Side-chain changes at the interface between an antibody Fv and a phage protein

The target was a phage protein with this sequence: MMKLADTVEGMNSADYKKRFIAEYQQLVIRYRGLANMLNKWDRGIELGFVPTCPRSTYNMQISAMTDYIAVLEARAVMEGIELDASAASYD

The starting antibody Fv had this sequence: VH: EVQLVQSGAEVKKPGESLKISCKGSGYDFIFWYIGWVRQMPGKGLEWMGIILLNNSNTRYSPSFQGQVTISADKSITTAYLQWSSLKASDTAMYYCARWGLGILWSIDHWGQGTLVTVSS VL: DIVMTQTPLSSPVTLGQPASISCRSSQSLDPLMAPGLLYWLQQRPGQPPRLLIYETSKRASGVPDRFSGSGAGTDFTLKISRVEAEDVGVYYCMQAYFYTITFGGGTKVEIK

Computed backbone of the complex, before any changes:
């Protein structure tokens, strides 16, 4: 499973397409992390911290992140950038 | 194995309420919407709406906005399609399917269908 | 709103002969104009739809190579090089753009 540290090289690349791919990868990694934490919260599983904002704020963040994923995928099609669907972890 | 399993066929009268279900399994639901598609007898496919189980974020086709309610219970990975007052014109086959989050997504797995018959 | 128009409505075909199904969108689906993706679905009698073709021309898993998709702009085509008995059913094109999904009206393929 890709981690945030794996995206650092791409984020610093001189190549715009590599930076774009890294941005997408980081977004997916962060989305997965947030979604998994919220699932634990909903199931009453220990989080390791006490959330300091309402659940509704996190629901808004999920919506924003899913829209951002959708926009980056659309831009990738428009701009001829190949995104690895397995890296997106749809399965 | 990815599966979408729908509740059984329903025979109803006009004015009655109904809630049908679609249970997903074998995949990571955080990356997939569940959507509903209507097929009236002898007719084509009609998109009704989608829901993301993560936060119950729901989007309806304009034709179905206010006509049905799409909801979810993420604890059992299940989406629902619900009518408060059925009409004879609601007689149709209803399919669920999964949709990916973005434009690269495909509608690649479908439920078996739920036949709803509404007659007086 | 995008309208997807399919022709013909019915395509009776002799077993072993080719079939060609057209789908036209009311707006361009070219990536530079709008990022709409084009799909083809097959619905055999009594069955749910199944994905045949995604991204205009890519075959879904398990789809025989006698099925091919092509097209650009507003005009798209599904071809079956040699129709077999199992290909009887209704074929739908579908366009998706973000959260907007539009189906064509369907084309029935049958053996004559």
């Amino acid at each position: 499973m890709m981690k945030l540290a794996d995206t650092v090289e791409g984020m610093n690349s001189a190549d715009y397409k590599k930076r774009f791919i890294a941005e997408y990868q980081q977004l997916v990694i962060r989305y997965r992390g947030l979604a998994n934490m919220l699932n634990k919260w909903d199931r009453g599983i220990e989080l390791g911290f006490v959330p300091t904002c309402p659940r509704s704020t996190y629901n808004m963040q999920i919506s924003a992140m899913t829209d951002y994923i959708a926009v980056l995928e659309a831009r990738a099609v428009m701009e001829g950038i190949e995104l690895d669907a397995s890296a997106a972890s749809y399965d | 194995e990815v599966q979408l399993v729908q509740s059984g066929a329903e025979v109803k009268k006009p004015g009655e309420s109904l809630k049908i279900s679609c249970k997903g399994s074998g995949y990571d639901f955080i990356f997939w919407y569940i959507g509903w598609v209507r097929q009236m007898p002898g007719k084509g496919l009609e998109w009704m709406g989608i829901i993301l189980l993560n936060n119950s974020n729901t989007r309806y086709s304009p034709s179905f906005q206010g006509q049905v309610t799409i909801s979810a219970d993420k604890s059992i990975t299940t989406a629902y399609l619900q009518w408060s007052s059925l009409k004879a014109s609601d007689t149709a086959m209803y399919y669920c399917a999964r949709w990916g989050l973005g434009i690269l997504w495909s509608i690649d797995h479908w439920g078996q269908g739920t036949l709803v018959t509404v007659s007086s | 709103d995008i309208v997807m128009t399919q022709t013909p409505l019915s395509s009776p075909v002799t077993l072993g002969q080719p079939a060609s199904i057209s789908c036209r969108s009311s707006q361009s689906l070219d990536p530079l104009m709008a990022p709409g993706l084009l799909y083809w679905l097959q619905q055999r009698p009594g069955q749910p739809p199944r994905l045949l073709i995604y991204e205009t021309s890519k075959r879904a898993s398990g789809v025989p190579d006698r099925f091919s998709g092509s097209g650009a702009g507003t005009d798209f085509t599904l071809k079956i090089s040699r129709v077999e008995a199992e290909d009887v059913g209704v074929y739908y094109c579908m366009q998706a753009y973000f959260y907007t999904i539009t189906f064509g009206g369907g084309t029935k393929v049958e053996i004559k």

Numbering runs sequentially along each chain. Binder residues are marked VH or VL, and all others belong to the target. Every structure and effect reported here was predicted computationally, not measured.

The site was largely helical. At the start, CDR-H1 lay against target Tyr31, Arg32 and the loop residue Tyr90, while CDR-H2 reached the stretch from Arg55 to Asp67. CDR-H3 and the VL loops met the helical surface from Thr66 to Met78.

The first round combined VH Leu52→Phe, Leu101→Tyr and Gly102→Glu. VH Leu52 had only grazed the target, VH Leu101 packed against Tyr31, Thr66, Ile69 and Tyr90, and the VH Gly102 backbone hydrogen-bonded to Tyr90. The variant was predicted to be a far worse binder than the start, which remained the working design. It had no reliable pose, perhaps because the larger side chains crowded the interface.

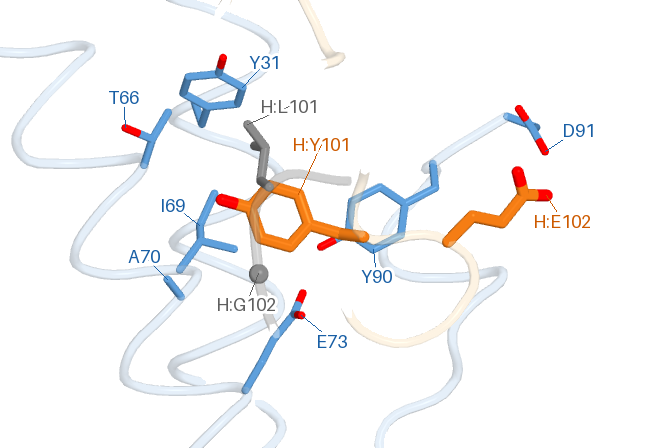
VH Leu101→Tyr and Gly102→Glu are overlaid on the earlier pose near target Tyr31, Thr66, Ile69 and Tyr90, with old side chains gray, new ones orange and target residues blue. Dashes in these pictures mark polar contacts in a single prediction; only those that persist from model to model count as bonds in the text.

Next came VH Asp28→Val, Tyr33→His and Asn57→Gln, at positions that brushed target Tyr90, Thr66 and Ser63, respectively. The computed effect was unfavorable. Of the new residues, only VH Gln57 still grazed its partner. Some contacts formed elsewhere, but VH Asn55 lost target Asn59 and VH Ile30 lost Arg32, suggesting that peripheral changes had shifted the loops.

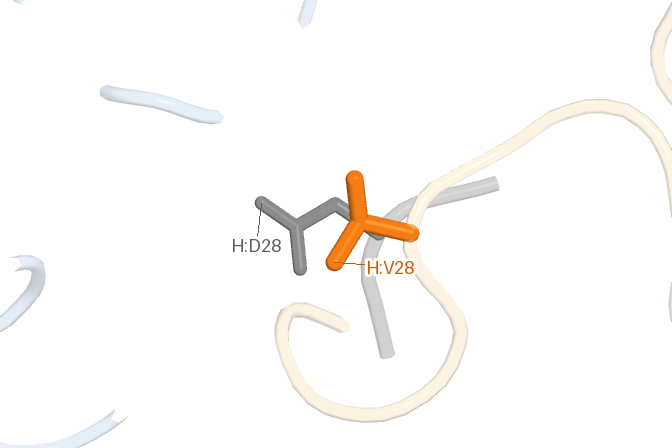
VH Asp28→Val is shown with no target residue close enough to draw.

The third round made VH Phe29→Gln, Ile30→Tyr and Asn54→Tyr. VH Phe29 had skimmed target Asn39, VH Ile30 touched Tyr31, Arg32 and Ala35, and VH Asn54 hydrogen-bonded to Tyr31 and Arg55. According to the prediction, the binder became far worse at holding the target. It could not be placed with confidence, possibly because two new rings were too bulky beside the same helix.

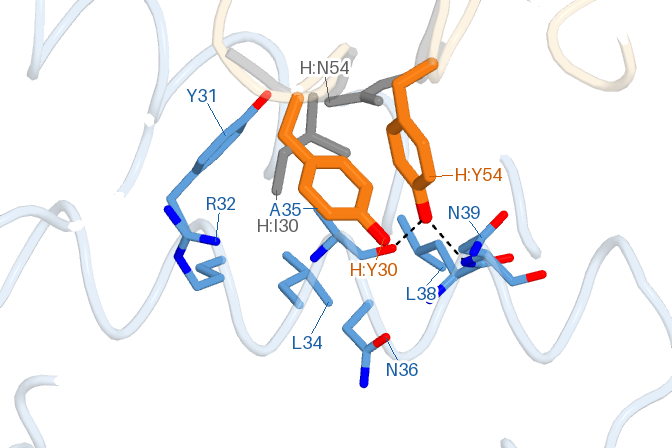
VH Ile30→Tyr and Asn54→Tyr appear with target Tyr31, Arg32, Ala35 and Asn39.

VH Tyr27→Arg was then paired with VH Ile103→Arg. The tyrosine had no stable target contact, while the isoleucine packed against Ala74 and bonded to Glu73 through its backbone. Relative to the working design, the modelled interaction became much weaker. No dependable pose emerged to show which arginine was responsible.

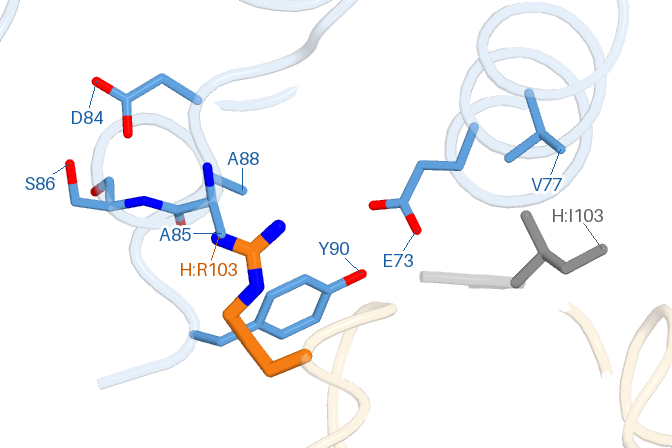
VH Ile103→Arg is overlaid on the earlier pose near target Glu73, Val77, Ala85 and Ala88.

VH Phe31→Leu, made alone, replaced a ring that lay against target Val28, Tyr31, Arg32 and Tyr90. The variant was predicted to bind worse than the working design. Leucine kept Tyr31 and Arg32 but lost Val28 and Tyr90, suggesting that the broad aromatic face was needed to span this patch.

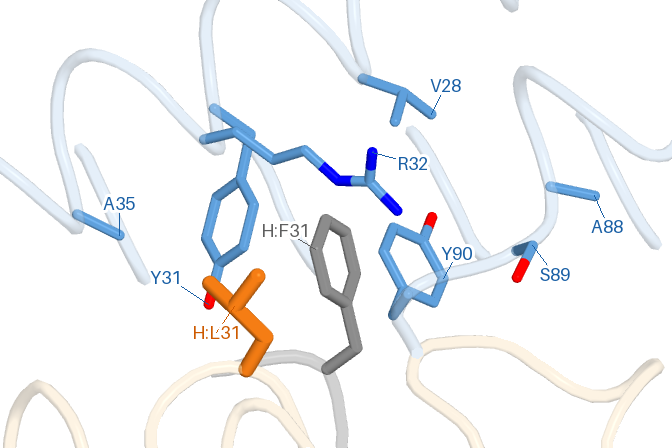
VH Phe31→Leu is shown among target Val28, Tyr31, Arg32 and Tyr90.

The sixth round combined VH Phe31→Tyr, in that same patch, with VH Gly100→Ser, where the glycine had lightly touched target Tyr90. The computed effect was strongly unfavorable, and no reliable pose was found. Either added hydroxyl may have been hard to accommodate, but the cause was not isolated.

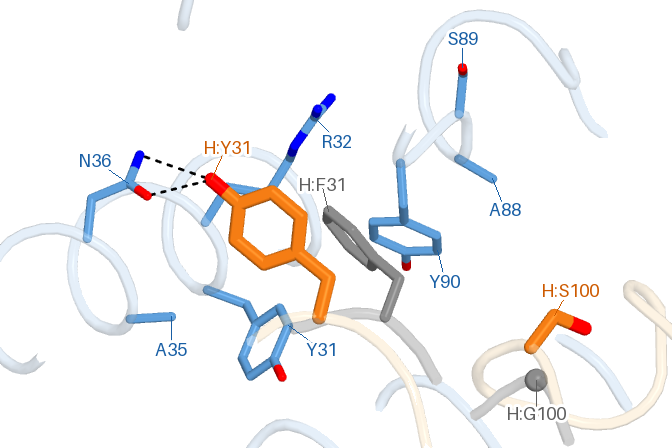
VH Phe31→Tyr and Gly100→Ser appear with target Tyr31, Arg32, Ala88 and Tyr90.

The next round brought together VH Trp32→Tyr, VL Leu32→Lys and VL Tyr99→Trp. VH Trp32 had packed against target Tyr90 and bonded to its backbone, VL Leu32 grazed Met78, and VL Tyr99 hydrogen-bonded to Asp67. The prediction had this variant holding the target better, and it became the working design. VL Trp99 packed against Asp67 and Ala70, whereas the other two new residues made no lasting contact. CDR-H3 also gained a backbone bond to Glu73 and packing against Val77. The larger indole may have covered the helix better, although no single change could be credited.

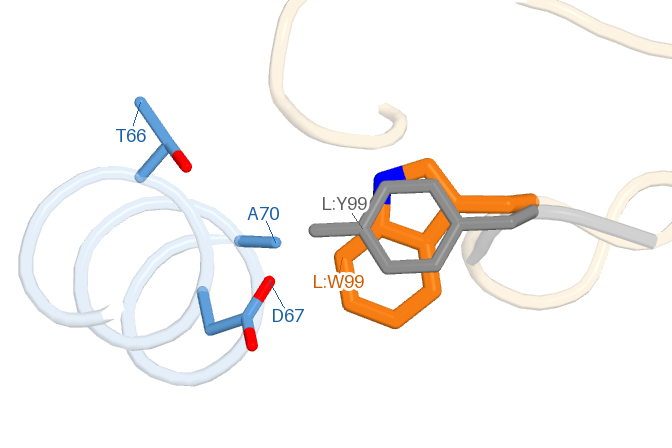
VL Tyr99→Trp is shown beside target Thr66, Asp67 and Ala70.

VH Phe31→Trp, Asn54→Tyr and Arg59→Asn followed. These replaced, respectively, the ring spanning target Tyr31 and Tyr90, a hydrogen-bond partner of Tyr31, and a salt-bridge partner of Asp67. Against the working design, the predicted interaction was much weaker, with no trustworthy pose. Excess bulk and the loss of a charge pair were both plausible causes.

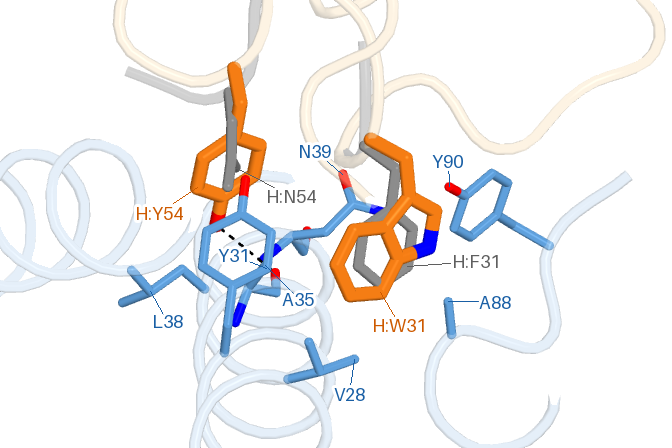
VH Phe31→Trp and Asn54→Tyr appear with target Val28, Tyr31, Ala35 and Tyr90.

In the ninth round, VH Asn54→Leu alone removed the amide that bonded to target Tyr31. The variant was predicted to be a better binder and was carried forward. Leucine packed against Ala35 and Ile62, and its backbone bonded to Arg55. Nearby, VH Phe29 gained packing while VH Ile30 and VH Phe31 lost some. This nonpolar patch apparently suited a moderate aliphatic side chain better than an amide, which is costly to strip of water. Tyrosine, tried only in combinations, may have been too large.

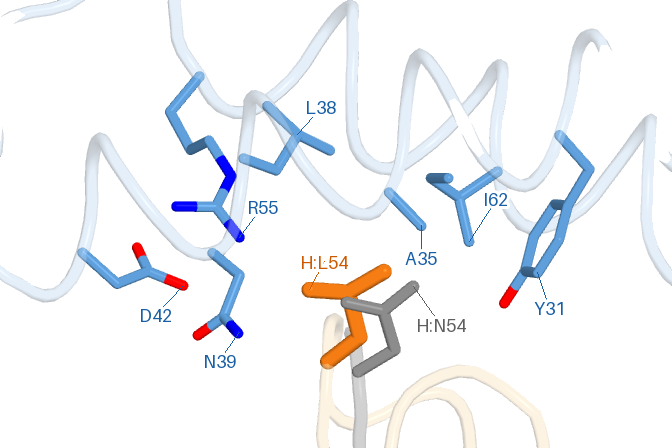
VH Asn54→Leu is shown among target Tyr31, Ala35, Arg55 and Ile62.

VH Gly100→Lys and Leu101→Val came next. The glycine now had no regular contact, and the leucine lay against target Tyr31, Thr66, Ile69 and Tyr90. The computed effect was favorable, and both changes joined the working design. Lysine packed against Tyr90 and hydrogen-bonded to the Ala88 backbone, while valine retained Thr66 and Ile69. The long lysine chain may have taken over at Tyr90 as its neighbor shrank, but the two were not tested separately.

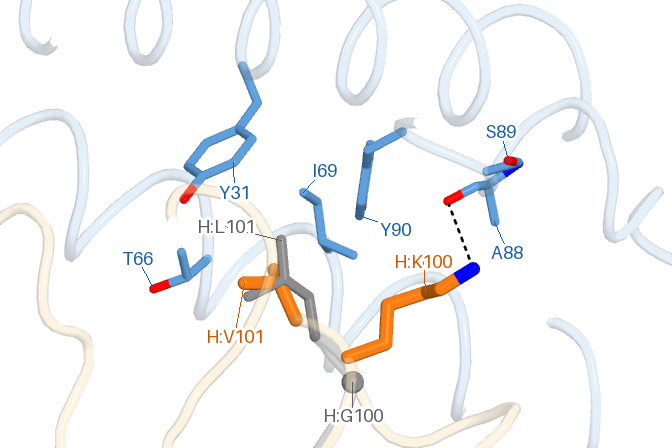
VH Gly100→Lys and Leu101→Val appear with target Thr66, Ile69, Ala88 and Tyr90.

The eleventh round paired VH Phe31→Leu with VL Pro35→Ala. The phenylalanine touched target Tyr31, Arg32 and Tyr90, and the proline by now had no stable partner. According to the prediction, the binder held the target less well. Leucine kept only Tyr90, and VH Val101 traded Thr66 and Ile69 for Tyr31 and Tyr90. Given the fifth round, loss of the ring was the likelier cause.

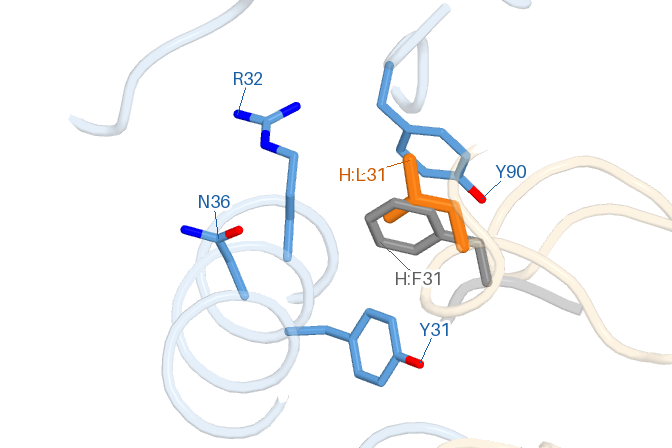
VH Phe31→Leu is shown with target Tyr31, Arg32, Asn36 and Tyr90.

VH Ile103→Gly, VH Trp105→Arg and VL Tyr97→Leu were then combined. The isoleucine had contacted target Ala70, Glu73 and Ala74, the tryptophan Ala85 and Ala88, and the tyrosine nothing consistently. The modelled interaction was about as strong as that of the working design, which was retained. Glycine only skimmed the surface, but arginine packed against Ala70 and formed a salt bridge with Glu73, and leucine reached Ala74 and Met78. These gains may have offset the lost packing.

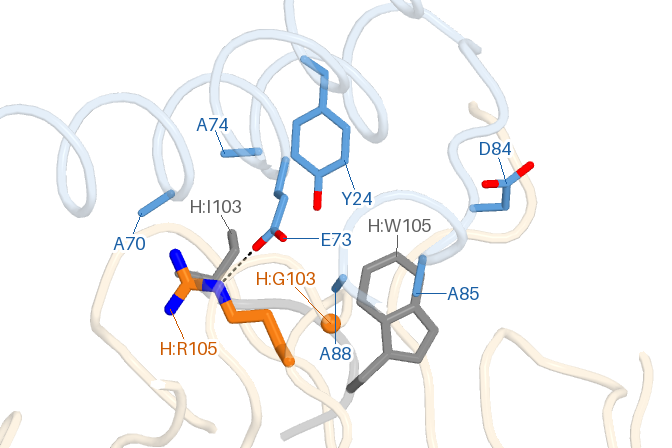
VH Ile103→Gly and Trp105→Arg appear with target Ala70, Glu73, Ala74 and Ala85.

VH Tyr32→Val altered a residue that made only glancing contact with target Asp91. The variant was predicted to be a far worse binder. Valine found no stable partner, and among other shifts VH Lys100 lost its packing against Tyr90 and VH Ile103 its packing against Glu73. Direct contacts did not explain so large an effect. Since both tryptophan and tyrosine had served here, an aromatic ring may have supported the neighboring loops.

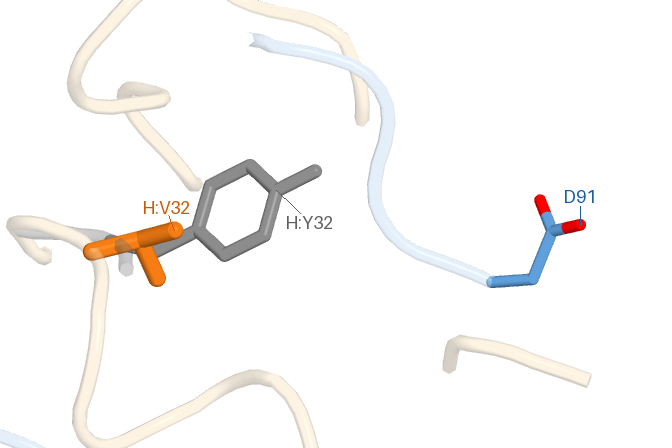
VH Tyr32→Val is shown near target Asp91.

VH Phe31→Leu was then made alone in the current working design, where the ring met target Tyr31, Arg32 and Tyr90. The computed effect was unfavorable. Leucine kept Arg32 and Tyr90 but lost Tyr31, and VH Trp105 lost Ala88. In each setting, leucine seemed able to cover only part of the patch.

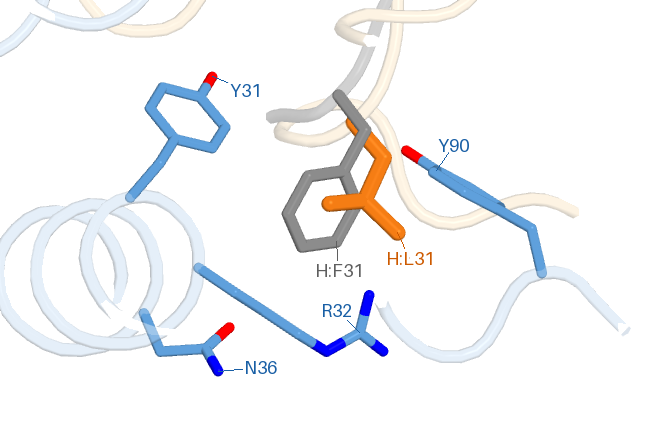
VH Phe31→Leu appears beside target Tyr31, Arg32, Asn36 and Tyr90.

The fifteenth round combined VL Pro35→Ala and Tyr97→Leu, at positions without persistent target contacts. According to the prediction, the binder was about equally good at holding the target, and the changes were not kept. Neither new residue engaged the target, although VL Met33 gained packing against Ala74. These positions appeared to contribute little directly.

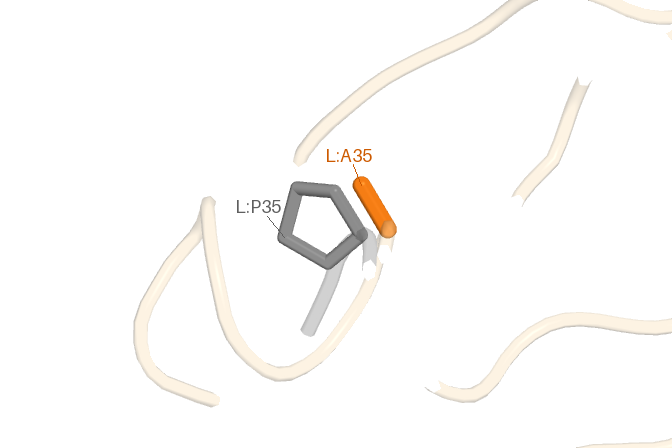
VL Pro35→Ala is shown with no target residue near enough to draw.

The best design was therefore that of the tenth round, which was predicted to bind far better than the start and had a confidently modelled interface. It carried VH Trp32→Tyr, Asn54→Leu, Gly100→Lys and Leu101→Val, together with VL Leu32→Lys and Tyr99→Trp.

Its sequence was: VH: EVQLVQSGAEVKKPGESLKISCKGSGYDFIFYYIGWVRQMPGKGLEWMGIILLLNSNTRYSPSFQGQVTISADKSITTAYLQWSSLKASDTAMYYCARWKVGILWSIDHWGQGTLVTVSS VL: DIVMTQTPLSSPVTLGQPASISCRSSQSLDPKMAPGLLYWLQQRPGQPPRLLIYETSKRASGVPDRFSGSGAGTDFTLKISRVEAEDVGVYYCMQAYFWTITFGGGTKVEIK

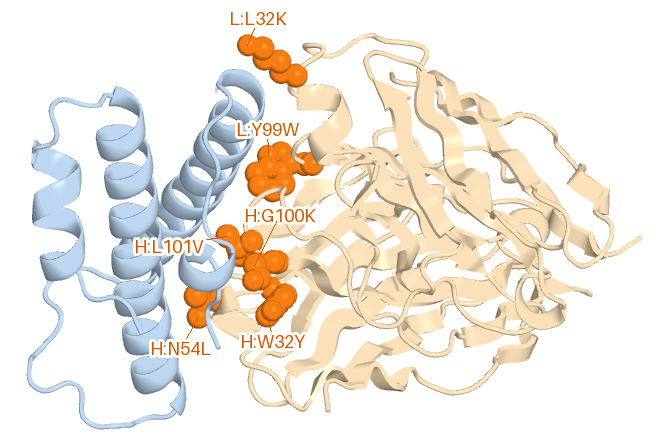
The whole final complex is shown with the target pale blue, the binder pale orange and side chains that differ from the start as orange spheres.

Against this target, the predictions favored nonpolar packing by side chains of well-matched size. Single changes supported phenylalanine at VH 31 across target Tyr31, Arg32 and Tyr90, leucine at VH 54 against Ala35 and Ile62, and an aromatic residue at VH 32 despite its scant contact. Combined changes supported lysine at VH 100 beside Ala88 and Tyr90, valine at VH 101 against Thr66 and Ile69, and tryptophan at VL 99 over Asp67 and Ala70. VH Ile103 and VL Phe98 extended the packing along that helix. Polar links joined VH Asn55 to target Asn59 and Ser63, VH Arg59 to Asp67, VH Lys74 to Asp42, and the CDR-H3 backbone to Glu73.

The predictions disfavored leucine at VH 31 and valine at VH 32. They also disfavored combinations that put larger aromatic residues at VH 30, 31, 52, 54 or 101, or arginines at VH 27 and 103, although the individual causes there remained unresolved.